Client: The target is the anti-sigma factor antagonist from a Syntrophomonadaceae bacterium.

Target sequence: MILEFNSAREILLVRIKGEMDMATAGQIRQSIDNRLQQEKIRYLLLDLSGVTFIDSSGIGVILGRYRNLNRTGGKAAIIKPQVVVKRVLETAGLQKLIPICDNEGECLRLLTGANH

Starting minibinder: SDEDEEEIIRAIALRLARDLLKQIRELRERARRDDDDPSARREEEAALEQLFQMFDWVFGDDAEEERR

A model of the two together, with the target as the first chain:
């Protein structure tokens, strides 16, 4: 399981590779939280294109980061989940809270709401 | 609305908690069959910690109201 971080101007992009499950969820959560504490982040983009499996533990990590950001006026989005992963996210109902996009630009536009 | 979002969050958290509880039961059954597997014990402990976090998300709003 690999995490890559890129940030600019209150936007944090997290690229996740591997599996998001009980064995990895704790480290994923901690690594993202550490980065969010180090920088003022308003928009969290989760690139799941490298994620091959996700379960309830992994969805919990996503939901928790969304809830924390939402309470402080920030927002989160999911980018490019593989078909199987997207199906799991939608079955859990996560798309009702968090936009799922094909690319970064689409999600940034949705999260900022700058273009009516 | 924002109020509807909190209800959606609670519904998702409750579903995740049910799934985590099911996984914990399966881990405990495997640990019994494979005589004291330390890896299964650590996975169970991590899953229990997440389960408690899910319960905090479902019921945590009551705690804030009690702090007054």
């Amino acid at each position: 399981m690999i995490l890559e971080f890129n940030s600019a101007r209150e936007i944090l992009l997290v690229r996740i590779k591997g599996e998001m499950d009980m064995a990895t969820a704790g480290q994923i959560r901690q690594s993202i939280d550490n980065r969010l504490q180090q920088e003022k982040i308003r928009y969290l983009l989760l690139d799941l294109s490298g994620v091959t499996f996700i379960d309830s533990s992994g969805i919990g990590v996503i939901l928790g980061r969304y809830r924390n950001l939402n309470r402080t006026g920030g927002k989160a989005a999911i980018i490019k989940p593989q078909v199987v992963v997207k199906r799991v996210l939608e079955t859990a109902g996560l798309q009702k809270l968090i936009p799922i996009c094909d690319n970064e630009g689409e999600c940034l536009r949705l999260l900022t709401g700058a273009n009516h | 609305s924002d109020e509807d979002e909190e209800e959606i969050i609670r519904a998702i958290a409750l579903r995740l908690a049910r799934d985590l509880l099911k996984q914990i039961r399966e881990l405990r059954e495997r640990a019994r069959r494979d005589d004291d597997d330390p890896s299964a014990r650590r996975e169970e402990e991590a899953a229990l910690e997440q389960l408690f976090q899910m319960f905090d998300w479902v019921f945590g709003d009551d705690a804030e109201e009690e702090r007054r």

Consultant: Every structure and binding outcome discussed here is computed by a model rather than measured.

Client: What does E5Q do, in the binder's first helix?

Consultant: Predicted binding is about the same. E5 hydrogen bonds to target Y66, whereas Q5 bonds to target N70, and both rest against target L97. One polar partner seems as good as the other. The starting design remains the running best.

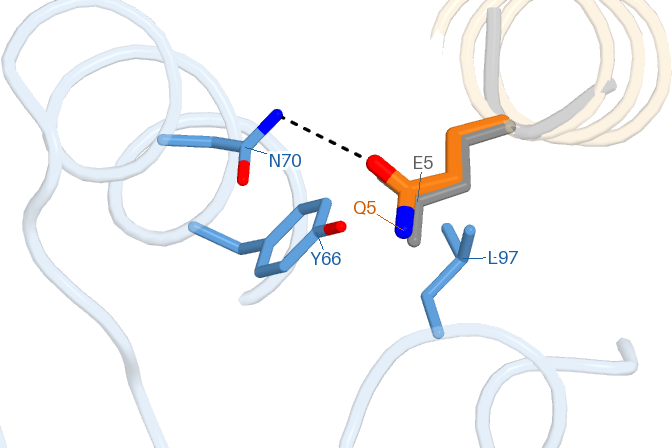
E5Q with target Y66, N70 and L97, showing the old side chain in gray, the new one in orange and target residues in blue. These views use one predicted model apiece and draw its polar contacts as dashes; the text counts only contacts that most of the models share.

Client: And I12K, along the same helix?

Consultant: The calculation strongly disfavors it. I12 nestles among target L63, L94 and L97, and with lysine the binder has no reliable placement. Burying a charge among leucines is probably too costly.

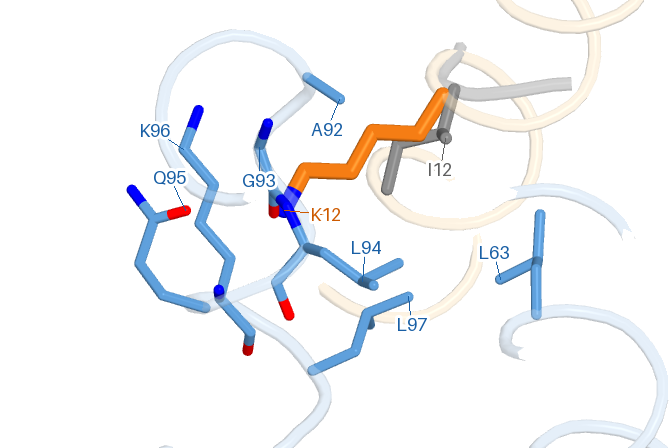
I12K laid onto the earlier pose, with target L63, L94 and L97.

Client: What about W57E, in the second helix?

Consultant: Predicted affinity is much higher. W57 lay against target G60, L63 and G64. E57 instead forms salt bridges with target R29 and R65, despite the like charge of target D33 nearby, and keeps the backbone hydrogen bond to target R67. Binder Q50 also gains contacts with target A25 and R29, and binder Q53 with R29. These arginines appear to suit an acid better than the neighboring surface suits a large ring. This mutant becomes the running best.

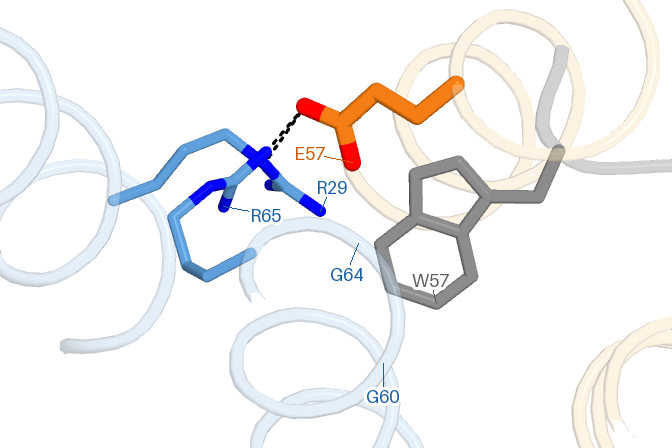
W57E with target R29, G60, G64 and R65, the old binder laid onto the new pose.

Client: How does Q50E fare on that background?

Consultant: It is predicted to impair binding. Q50 touches target A25 and S57 and hydrogen bonds to R29. E50 keeps A25, bonds to the backbone of target G26 and makes a salt bridge with R29. However, binder E57 loses its own bridge to R29, and binder M54 leaves target G60. The acids may be competing for one arginine, so Q50 stays.

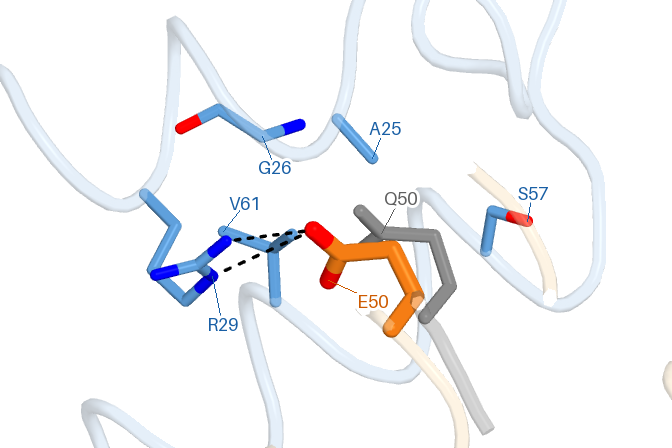
Q50E with target A25, G26, R29 and S57.

Client: What happens with I12F?

Consultant: Predicted binding is far weaker. I12 fits against target L63, G93, L94 and L97, but the mutant has no dependable bound arrangement. Since lysine also fares badly, the site seems to demand shape as well as hydrophobicity, and a rigid ring may not fit.

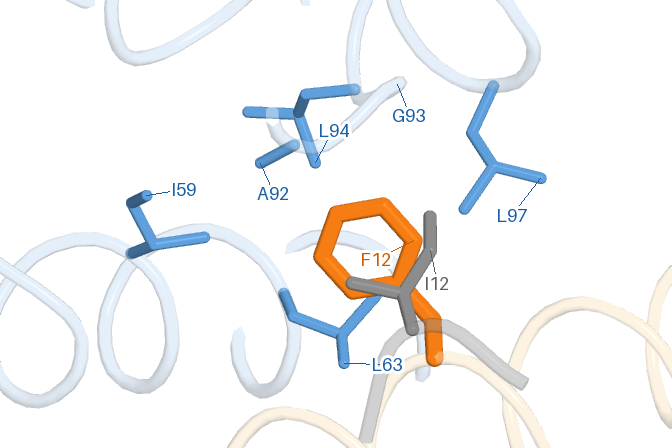
I12F with target L63, G93, L94 and L97.

Client: And D19H, in the first helix?

Consultant: Predicted affinity hardly changes. D19 hydrogen bonds to target S56, which H19 only grazes. That bond looks dispensable, but the edit brings no gain and is not kept.

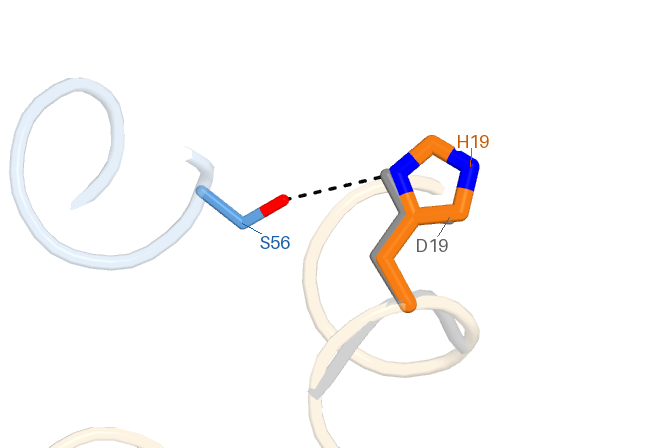
D19H beside target S56.

Client: What does the calculation make of I9Q?

Consultant: It disfavors this mutant heavily. I9 sits against target L63, Y66, R67 and L97, and with Q9 the complex cannot be modelled with confidence. A polar amide is probably a poor cover for this largely hydrophobic surface.

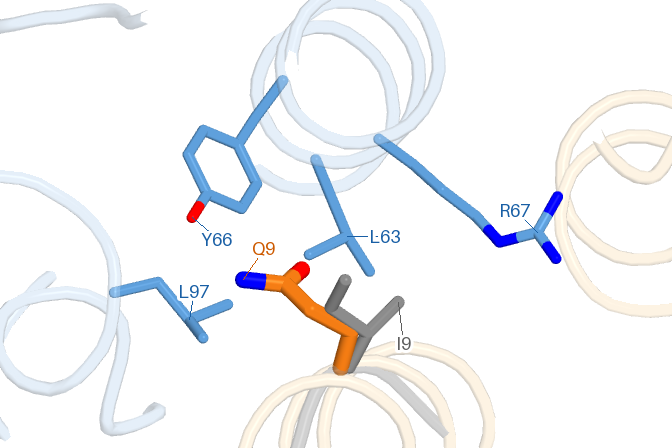
I9Q laid onto the earlier pose, with target L63, Y66, R67 and L97.

Client: How about L16S?

Consultant: Predicted affinity is lower. L16 reaches target S56 and I59, while the short serine reaches only S56. Losing the nonpolar contact with I59 is the likely cost, and leucine stays.

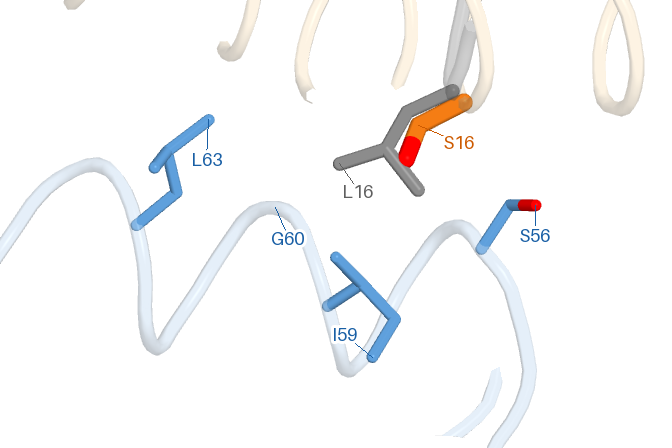
L16S with target S56, I59, G60 and L63.

Client: What comes of D19N?

Consultant: This edit is favored by the calculation. N19 gives up the hydrogen bond to target S56 and has no lasting partner, and the binder shifts. Binder I12 and R15 now meet target A92, and binder E6 leans on target R67. In exchange, binder I9, A47 and Q50 lose target L63, M22 and A25, respectively.

The new seating may be responsible, though the contacts do not say why asparagine prompts it. Removing the charge seems insufficient, since histidine made no difference. The running best is now W57E+D19N.

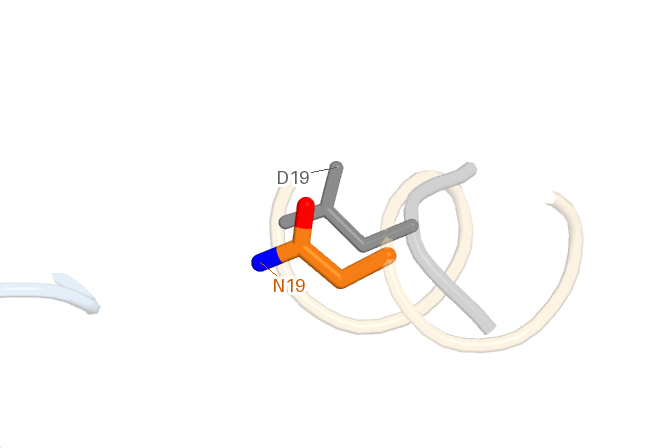
D19N, with the old binder laid onto the new pose and no target residue close enough to draw.

Client: And A13V, made on that design?

Consultant: Predicted binding is essentially unchanged. A13 has no consistent partner, and V13 just brushes target L63. Binder V58 gains a backbone hydrogen bond to target R67, while binder Q53 loses its bond to the backbone of target M22. The position seems peripheral, and alanine stays.

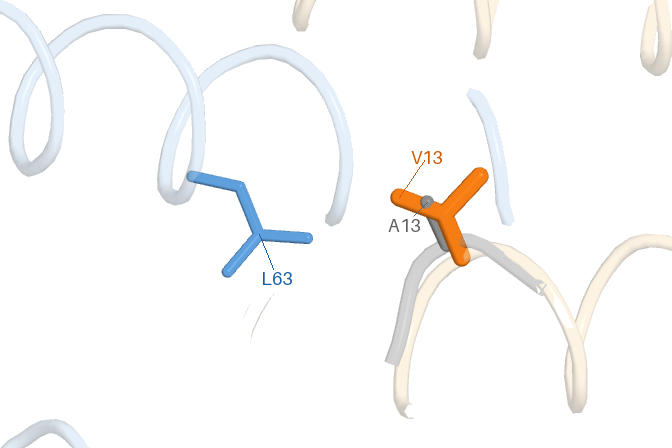
A13V beside target L63.

Client: What about E49K, in the second helix?

Consultant: The calculation is indifferent to it. Either side chain only skims target M22, which probably explains why reversing the charge matters so little. Binder E65 picks up a salt bridge with target R71 without evident benefit, and the edit is not carried forward.

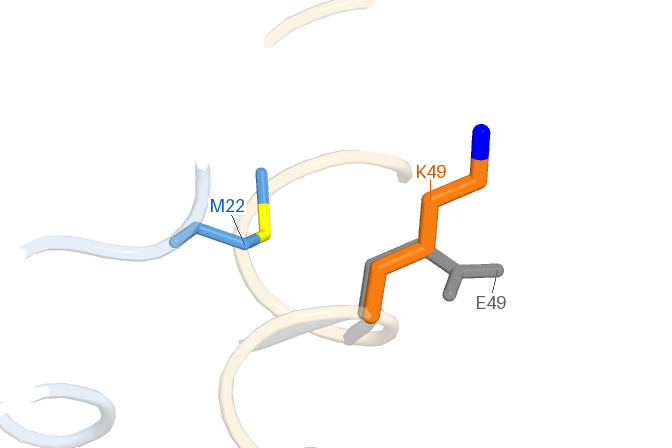
E49K beside target M22.

Client: How does I12F do now that N19 is in place?

Consultant: It is again predicted to impair binding severely. I12 now touches target A92 as well as L63, G93, L94 and L97, and phenylalanine still yields no trustworthy placement. The shifted binder apparently has no more room for a ring.

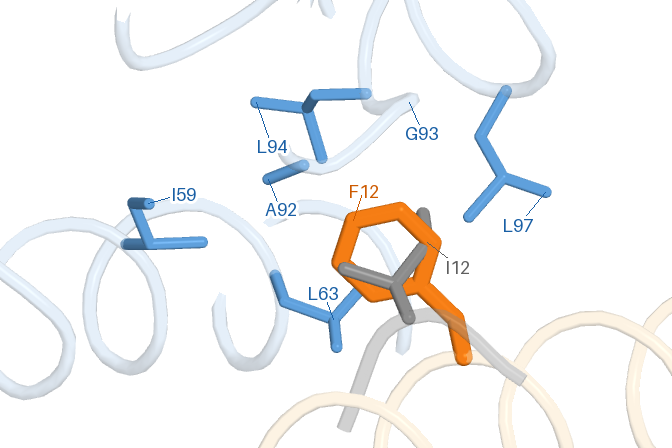
I12F with target L63, A92, G93, L94 and L97.

Client: And L16P?

Consultant: Predicted affinity is far lower. L16 rests on target S56 and I59, whereas the proline mutant finds no convincing position. Serine suggested that losing this packing is costly. Proline also lacks a backbone amide hydrogen, so it may distort the helix that carries binder I9 and I12.

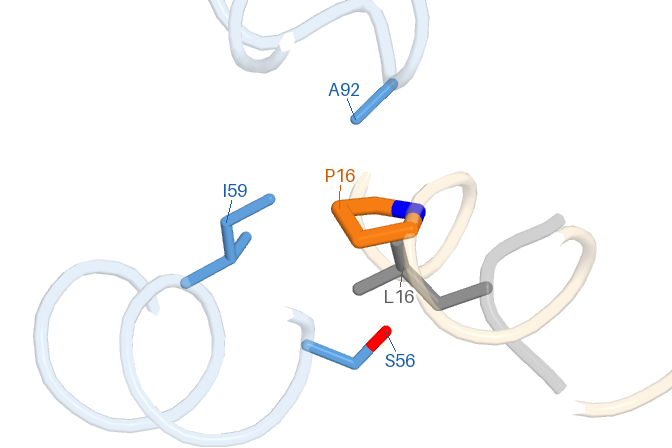
L16P laid onto the earlier pose, with target S56, I59 and A92.

Client: What is the result of L20K, a turn further along?

Consultant: Predicted binding is much weaker. Both L20 and K20 make only glancing contact with target S56, so the direct contacts do not explain it. Binder Q50, however, loses its packing on target D55 and S56 and its hydrogen bond to the S56 backbone. Leucine may support the binder's helices in a way that keeps Q50 in position.

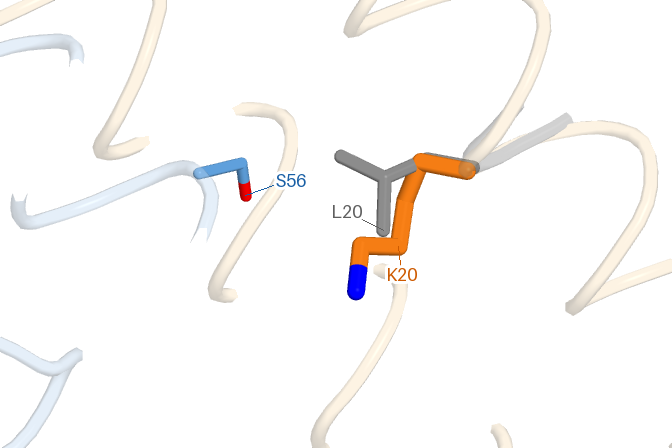
L20K beside target S56.

Client: How about F59A, in the second helix?

Consultant: The calculation disfavors it. F59 lies against target R67, but A59 has no stable contact and the binder moves. Binder E6 loses its packing on R67, and binder I12 leaves target A92. Binder I9, N19 and Q50 gain contacts with target L63, S56 and A25, respectively, and binder R15 escapes the like charge of target K96, yet these do not compensate. The ring probably helps hold the binder's seating, so F59 stays.

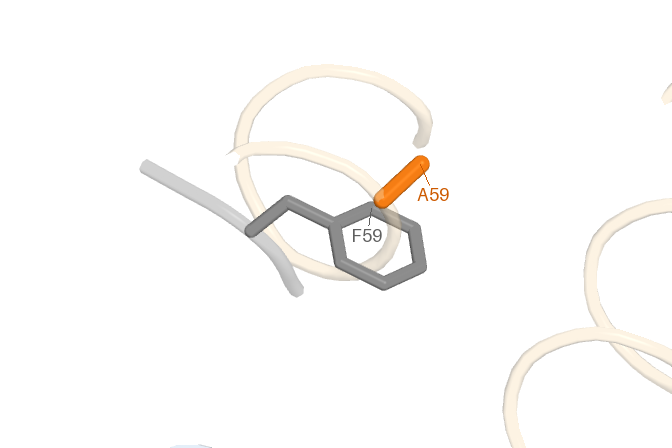
F59A, with the old binder laid onto the new pose and no target residue close enough to draw.

Client: And E5K?

Consultant: Predicted affinity stays about level. Like glutamine, lysine trades the hydrogen bond to target Y66 for one to N70 and keeps touching target L97. Charge seems unimportant here, and the running best keeps E5.

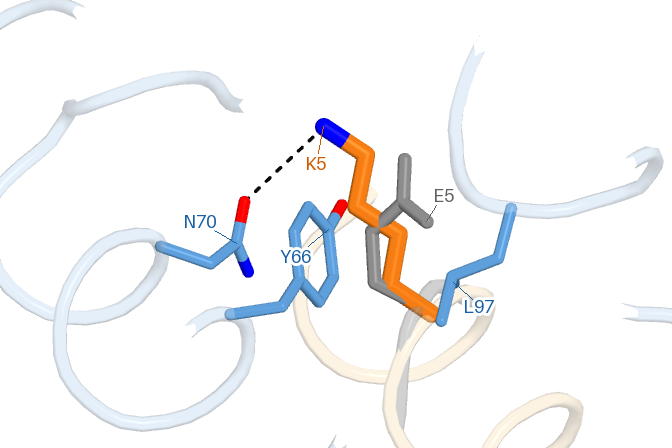
E5K with target Y66, N70 and L97.

Client: Which design is best overall?

Consultant: It is W57E+D19N, with a confidently modelled interface and far stronger predicted binding than the starting design.

Final sequence: SDEDEEEIIRAIALRLARNLLKQIRELRERARRDDDDPSARREEEAALEQLFQMFDEVFGDDAEEERR

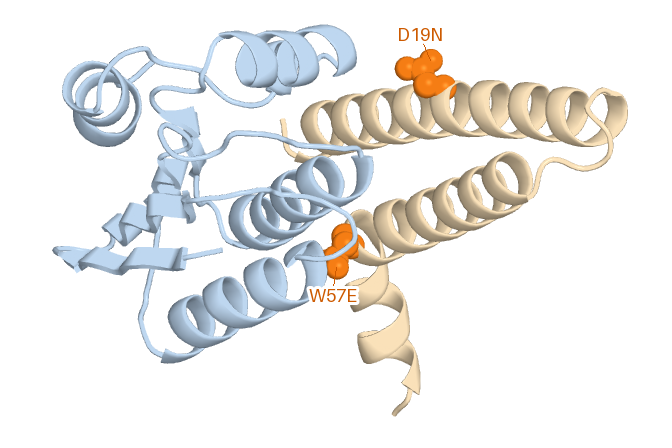
The final complex, with the target in pale blue, the binder in pale orange and the side chains changed by W57E+D19N as orange spheres.

Client: So what does this target want from a binder?

Consultant: The predictions favor aliphatic side chains on the first helix: I9 against target Y66, R67 and L97, I12 among target L63, L94 and L97, and L16 on target I59. On the second helix, they favor an acid at 57 between target R29 and R65, neutral Q50 by target S56, and the F59 ring against target R67. Binder L20 and N19 are also preferred, apparently for indirect reasons, while binder positions 5, 13 and 49 tolerate the edits tried.

The calculations argue against a polar residue at binder position 9, a charge or ring at 12, serine or proline at 16, lysine at 20, a competing acid at 50, and trimming 59 to alanine.